Reshaping a nanobody against a bacterial DUF985 protein

The starting design was a nanobody that sat with all three of its binding loops, the CDRs, against a bacterial DUF985 domain-containing protein. Every structure and binding outcome described here was computed, and none was checked by experiment.

The target sequence: MMQDLIRQLDLRPHPEGGHYRETLRLPPGSDGRSRMTAILFLLGPGERSHWHRVDAAELWLWHAGAPLTLAIADEPPLRLGANVTAGERPQALVPADAWQAAWAEQGWALVSCVVAPGFDFAGFELAPPDWQPRG

The starting nanobody: QVQLVESGGGLVQAGGSLRLSCAASGFTFGIDAMYWYRQAPGKEREWVAAINAETGSTRYADSVKGRFTISRDNAKNTVYLQMNSLKPEDTAVYYCNVLALDEEGKYENYWGQGTQVTVSA

Predicted structure:
């Protein structure tokens, strides 16, 4: 199932973990930075989006699979998923520069991640493997 | 085979300048960004600066903004850190870090050996 999804959606590994493909990159604004980017992002069972931060706001939108846990530093973790009456959210916003991590304990999860202004690896920081926010 | 070789560290008095270099070799077209980190004695390694390998856009930690400049020489596949107005608080081992694909097609962080920067009062 996972390998079929990776192939069908033409996904590649992401530095934070999981697999992705950029589906949208709007033209740059007057500052030369893209105004918005979006990716499809897939996490498999036992995979993690390791602690990372981005210098722009990032919106996570859940599409399919199992619920996804999204941790934003200094906040209680969120559950992204379809079961709104059980407290799962279909989407969640990570503020610019906030440390974030995600994992799908119950199976694979497919989301979009939308970043505005657009994603740039110069604004991306991946934490060391054993790093955790303090709190 | 991937290699990162840092140079340019040394002893300098406060207010002085140093230029660090990191020569990267053995990488394919998979380099996405290059970074400088530093680690002072008894402290966690901290991020200092980043440059997008494709576009050349840059980012800096607040503690170094306006004093440090990251740049890249594409012909030499080398990243630089120009450090001006150095303070004793900048004393640390400085590490080059590259985010790139390994031979199995998975992303890895590659680290250089580090170069010591010591800023005396």
């Amino acid at each position: 199932m996972m390998q079929d999804l990776i192939r069908q959606l033409d996904l590649r590994p992401h530095p934070e973990g999981g697999h992705y493909r950029e589906t949208l990159r709007l033209p740059p604004g007057s500052d030369g930075r893209s105004r918005m980017t979006a990716i499809l992002f897939l996490l498999g069972p036992g995979e993690r989006s390791h602690w990372h931060r981005v210098d722009a706001a990032e919106l996570w939108l859940w599409h399919a699979g199992a619920p996804l846990t999204l941790a934003i530093a200094d906040e209680p973790p969120l559950r992204l998923g379809a079961n709104v009456t059980a407290g799962e959210r279909p989407q969640a916003l990570v503020p610019a520069d906030a440390w974030q991590a995600a994992w799908a304990e119950q199976g694979w999860a497919l989301v979009s991640c939308v970043v505005a202004p657009g994603f740039d690896f110069a604004g991306f920081e991946l934490a060391p493997p054993d790093w955790q926010p303090r709190g | 085979q991937v290699q990162l070789v840092e140079s340019g560290g040394g002893l300098v008095q406060a207010g002085g300048s140093l230029r660090l270099s990191c020569a990267a070799s053995g990488f394919t077209f998979g380099i996405d960004a290059m970074y400088w980190y530093r680690q002072a004695p008894g402290k966690e390694r901290e991020w200092v600066a980043a440059i997008n390998a494709e576009t050349g856009s840059t980012r800096y930690a607040d503690s170094v903004k306006g004093r440090f400049t990251i740049s890249r020489d594409n012909a030499k596949n080398t990243v630089y850190l120009q450090m001006n107005s150095l303070k004793p608080e900048d004393t640390a081992v400085y590490y080059c870090n590259v985010l790139a694909l390994d031979e199995e097609g998975k992303y890895e962080n590659y680290w250089g050996q580090g170069t010591q920067v010591t800023v005396s009062a």

Residues are numbered sequentially along each chain, without an antibody numbering scheme. CDR1 and CDR2 gathered around the target's D120 to F124, a loop running into a strand, with the framework's W47 next door against target E125. CDR3 covered the target's P13 to P15 and also reached its F124.

The first candidate carried R59Y in CDR2. It seemed, in the prediction, to bind far less strongly than the starting design. The arginine had formed a salt bridge with target D55 and rested against A122 and G123, despite a like charge nearby at target R33. The variant could not be placed reliably, possibly because a neutral ring cannot replace that salt bridge.

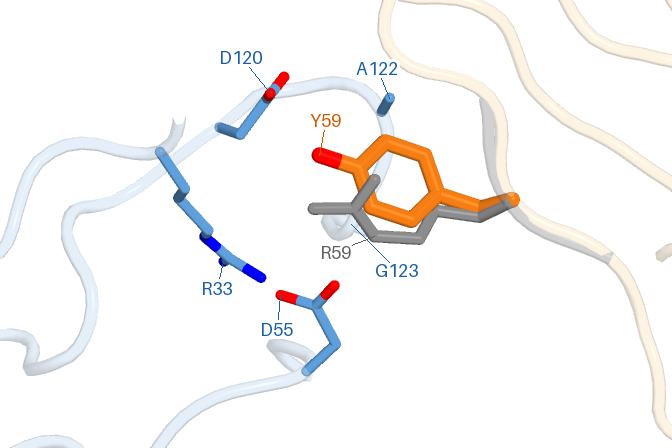
R59Y laid onto the earlier pose near target R33, D55, D120, A122 and G123, with the old side chain gray, the new one orange and target residues blue. Each close-up shows one of several predicted models, with close polar atoms joined by dashes; the text counts only contacts that most of the models share.

Next came N52D in CDR2 with Y107W in CDR3. The pair was flagged as a possible no-op for predicted affinity. Position 52 traded its hydrogen bond to target D120 for one to the backbone of F121, putting two negative charges close together. The tryptophan kept the tyrosine's contacts with target H14 and P15, left P13, reached L126 and hydrogen-bonded to the P15 backbone. Gains and losses may have cancelled, and the starting design stayed.

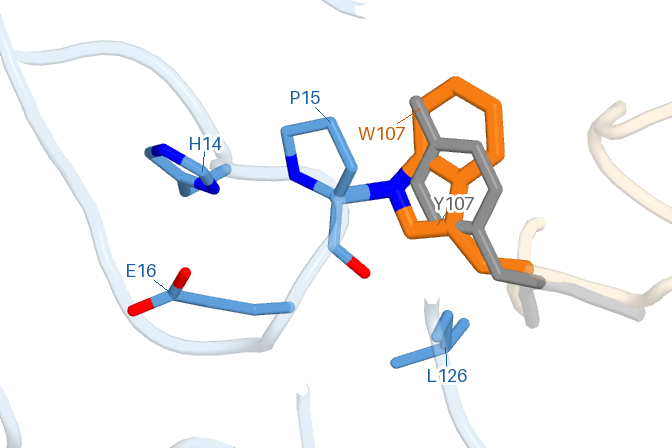
Y107W beside target H14, P15, E16 and L126, with the old binder laid onto the new pose.

For L99P in CDR3, the computed outcome against the starting design was a large loss. The leucine had made hydrophobic contact with target P15 and F124, and no dependable pose emerged without it. Proline has less reach and constrains the backbone, either of which could have hurt.

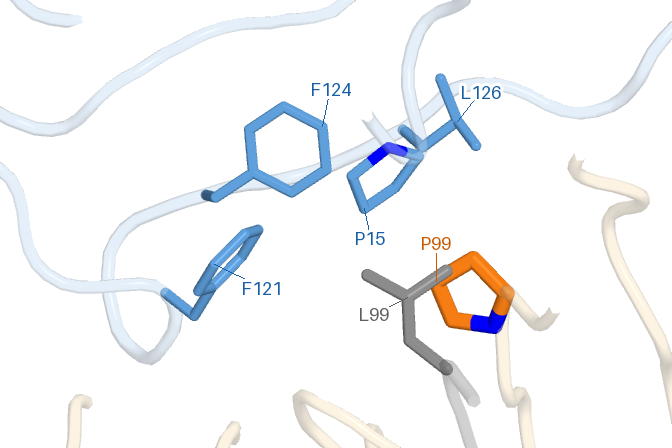
L99P near target P15, F121, F124 and L126.

Combining Y35L in CDR1 with L99R gave a candidate that appeared to bind much less strongly in the model. The tyrosine had hydrogen-bonded to the target backbone at F121 and F124, which a leucine side chain cannot do, while arginine brought a charge to a greasy contact. The pose was uncertain, and either change could have been responsible.

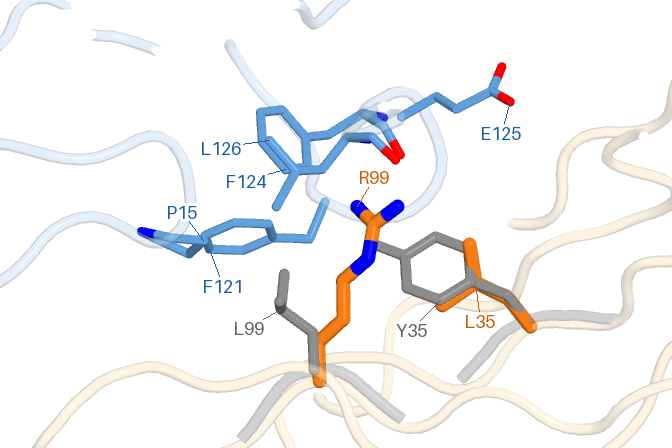
Y35L and L99R laid onto the earlier pose near target P15, F121, F124, E125 and L126.

N52M with Y107Q drew a flag for a possible large loss of predicted affinity. Methionine could not reproduce the asparagine's hydrogen bond to target D120, and glutamine offered no ring to lay over target P13 to P15. With no trustworthy pose, the two effects could not be separated.

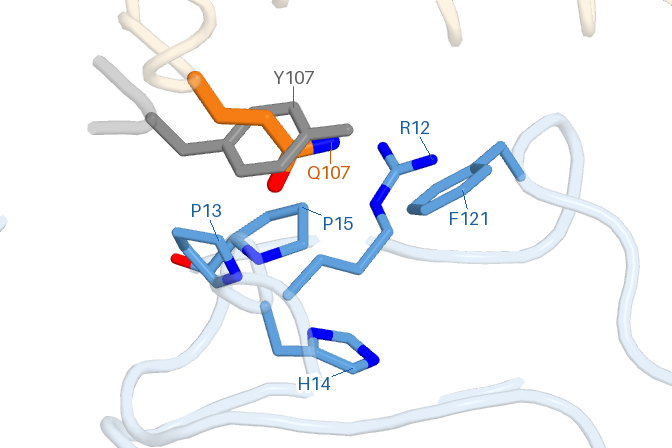
Y107Q laid onto the earlier pose near target R12, P13, H14, P15 and F121.

When A50V in CDR2 was paired with R59Y, the modelled outcome was a large loss relative to the starting design. The small alanine had sat against target A122, but the variant found no settled position. R59Y had done the same alone, so this said little about the valine.

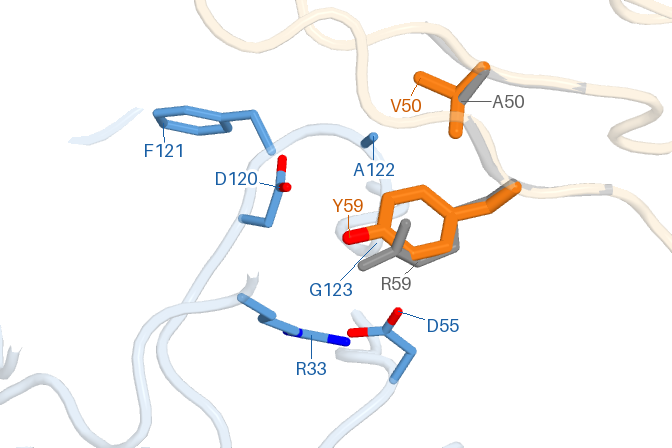
A50V and R59Y laid onto the earlier pose near target R33, D55, D120, F121, A122 and G123.

The following candidate carried D32L in CDR1 and K106R in CDR3. It seemed to bind more strongly than the starting design, according to the prediction. Position 32 still met target F121, now with a hydrocarbon in place of a charge, plausibly a better partner for an aromatic ring. Neither lysine nor arginine at 106 held a steady target contact. Elsewhere, the binder's N109 gained a hydrogen bond to the backbone of target L126, and its W47 left target E125. Neither change could be credited alone, and both were carried forward in the best design so far.

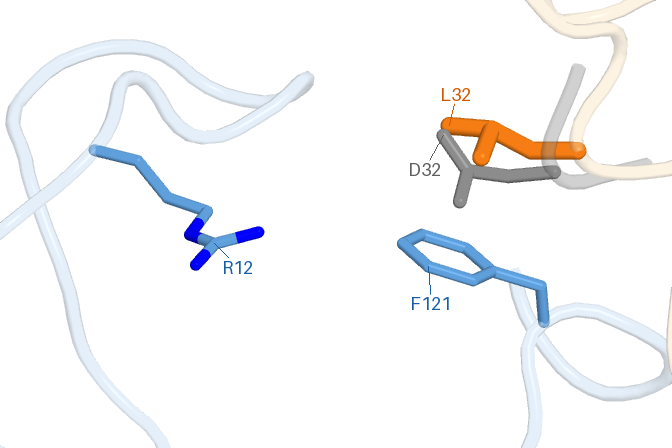
D32L near target R12 and F121.

N52D was then tried by itself. The flag was a possible gain in predicted affinity. As before, the hydrogen bond to target D120 gave way to one with the F121 backbone, which may have outweighed the repulsion between the neighboring aspartates. CDR3 also made new contacts, L101 with target P15 and Y107 with target E16 and F121. The earlier neutral result could have reflected Y107W or the different background. D52 was kept.

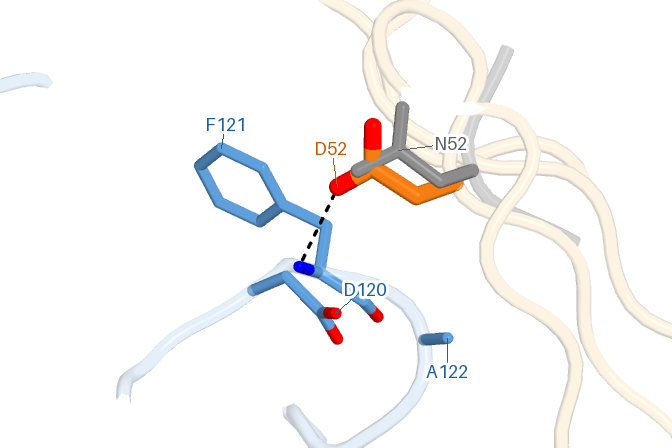
N52D near target D120, F121 and A122.

For L99M with Y107R, the predicted outcome against the best design so far was a large loss. L99 had been touching target F121 and F124, while Y107 spread across both rings, H14 to E16 and L126, with a backbone hydrogen bond to P15. The variant had no reliable pose. A flexible methionine and a long, charged arginine may have fitted this largely nonpolar patch poorly, though their shares were unknown.

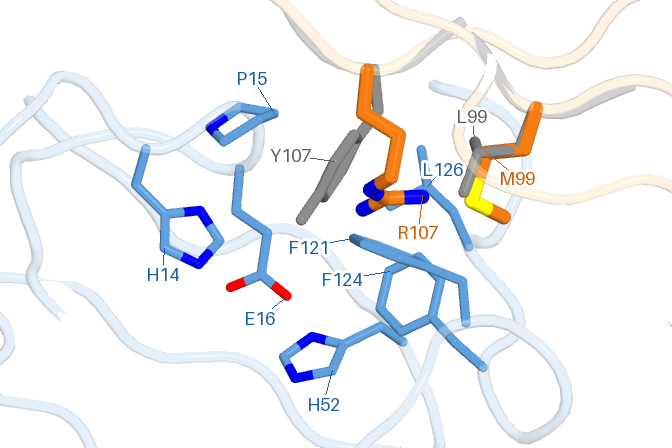
L99M and Y107R laid onto the earlier pose near target H14, P15, E16, H52, F121, F124 and L126.

S57P in CDR2 arrived with G105K in CDR3, and this variant appeared to bind far less strongly in the model. Proline still touched target D120 but could not supply the serine's hydrogen bond. The glycine had only grazed target P15, and the lysine found no steady partner. The pose shifted, taking the binder's L101 off target P15 and its Y107 off F121 and F124. Either change might have disturbed its loop.

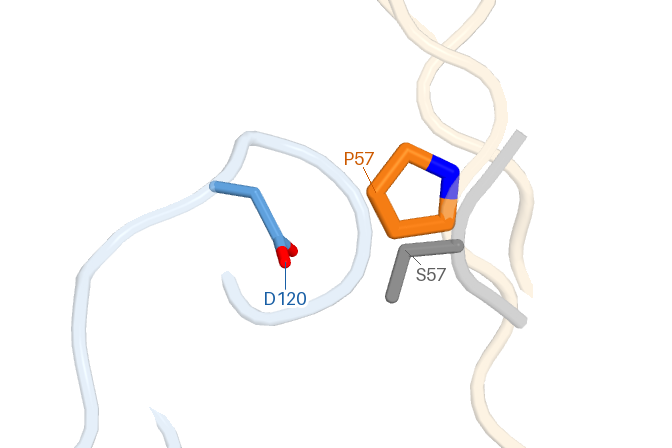
S57P beside target D120.

L32V was flagged for a possible steep drop in predicted affinity. The leucine had lain against target F121, and the valine variant could not be positioned with any certainty. Valine is also hydrophobic, but shorter and branched next to the backbone, so shape apparently mattered as well as greasiness.

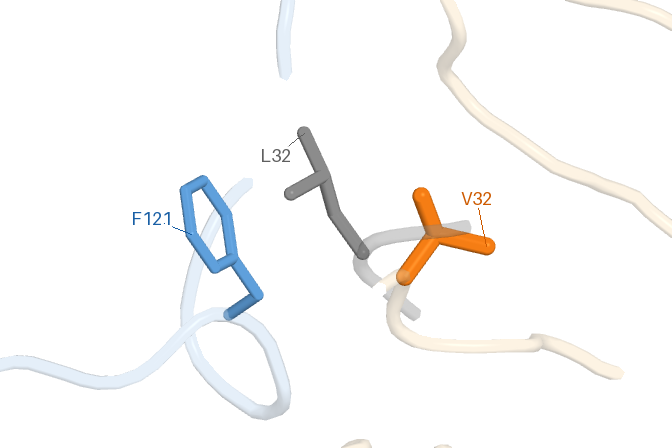
L32V laid onto the earlier pose beside target F121.

With G105D, the computed outcome was a loss against the best design so far. The glycine's faint touch on target P15 disappeared, and aspartate made no lasting contact. The binder's L99 picked up target P15, but L101 lost it and Y107 let go of target E16 and F121. Glycine may have allowed CDR3 a bend that larger residues resist.

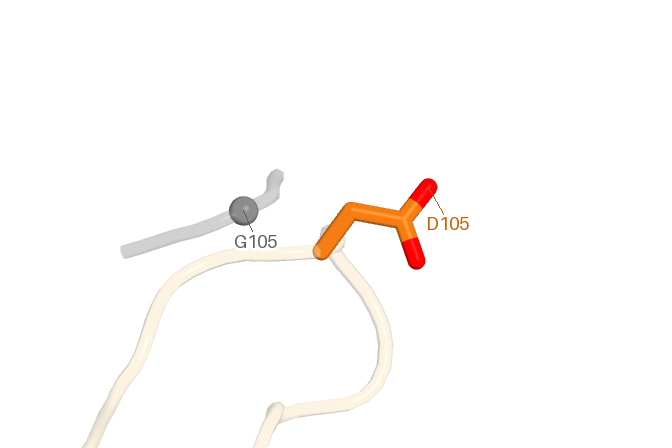
G105D, with the old binder laid onto the new pose and no target residue close enough to draw.

The S57W candidate seemed to bind less strongly than the best design so far, as modelled. The big ring touched target G32, R33, D120 and A122 but gave up the serine's hydrogen bond to D120. The binder's T55 bonded to D120 instead, while R59 lost a salt bridge it had by then formed with that residue. The extra surface probably did not repay the disturbed polar network.

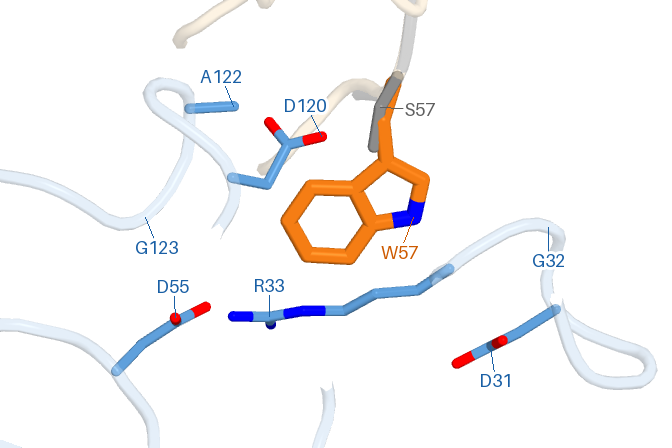
S57W among target D31, G32, R33, D55, D120, A122 and G123.

Y107G earned a flag for a possible large gain in predicted affinity. The ring's contacts with target H14 to E16, F121, F124 and L126 all vanished, leaving the backbone hydrogen bond to P15. Neighboring R106, previously without a steady partner, now hydrogen-bonded to the target backbone at H14 and G18 and lay against G17. Glycine's flexibility, or the space it freed, probably let the arginine settle there. Tryptophan, glutamine and arginine at 107, each tried alongside another change, had brought no such gain. The glycine joined the best design so far.

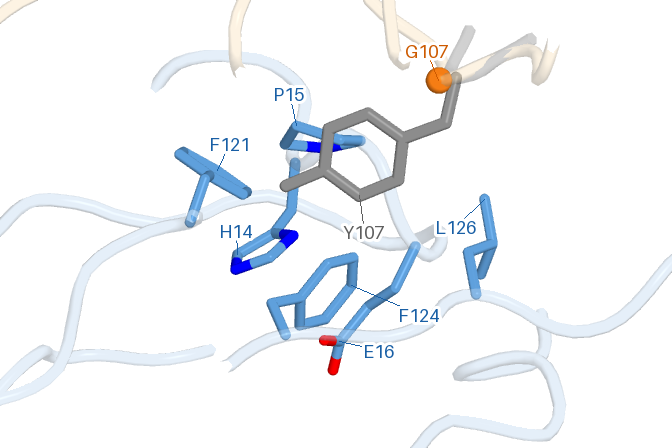
Y107G near target H14, P15, E16, F121, F124 and L126.

For A50V on its own, the predicted outcome against the updated design was a large loss. Valine still touched target A122, but the binder's Y35 lost its hydrogen bond to the F121 backbone, D52 moved from target D120 toward F121, and R59 left target R33. The added bulk probably wedged apart a close fit.

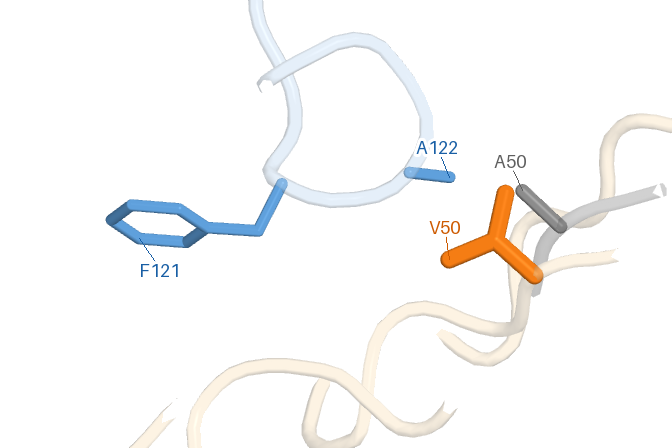
A50V beside target F121 and A122.

The L32G variant appeared, in the prediction, to bind less strongly than the best design so far. Leucine had been spanning target P15 and F121, whereas glycine only brushed F121. The binder's L99 and L101 met target P15, but R106 lost its hold on target H14, G17 and G18. The leucine may have helped support that arrangement. The contacts did not explain why glycine cost less than valine had, though the backgrounds differed.

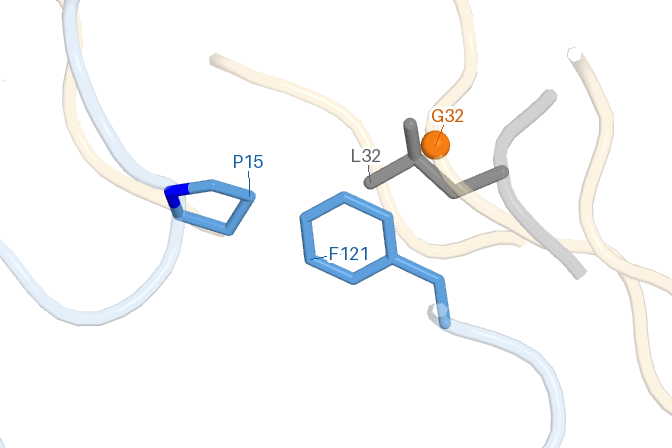
L32G near target P15 and F121.

The best design overall combined D32L, N52D, K106R and Y107G. It had a confidently modelled interface and was predicted to bind far better than the start.

The final sequence: QVQLVESGGGLVQAGGSLRLSCAASGFTFGILAMYWYRQAPGKEREWVAAIDAETGSTRYADSVKGRFTISRDNAKNTVYLQMNSLKPEDTAVYYCNVLALDEEGRGENYWGQGTQVTVSA

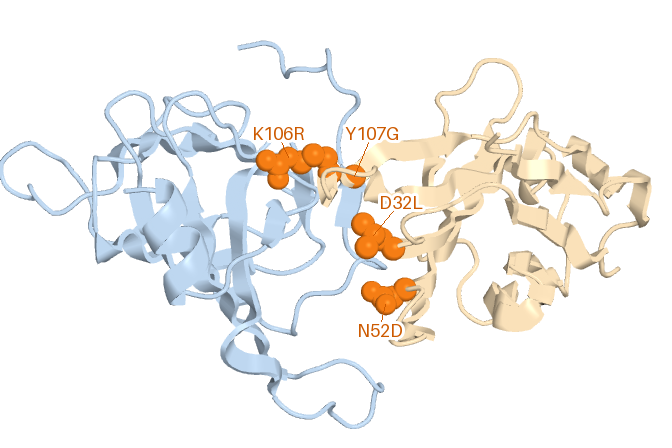
The whole final complex, with the target pale blue, the binder pale orange and the side chains that differ from the start as orange spheres.

Against this target, the predictions favored a hydrophobic fit around its F121, surrounded by hydrogen bonds to its backbone. On the binder, that meant leucines at 32 and 99 with A33 beside the ring, and a small alanine at 50 against target A122. Y35 and D52 bonded to the backbone at target F121, Y35 also at F124, and N109 at L126. The target's acidic D55 and D120 suited an arginine at binder position 59, with a small hydrogen-bonding serine at 57.

In CDR3, the predictions favored glycine at 105 and 107, with an arginine between them that reached the target backbone at H14 and G18 and formed a salt bridge with target E47. They argued against extra bulk at binder positions 50 and 57, tyrosine at 59, proline at 99, valine or glycine at 32, and aspartate at 105. A side chain that touched more of the target was no guarantee of better predicted binding.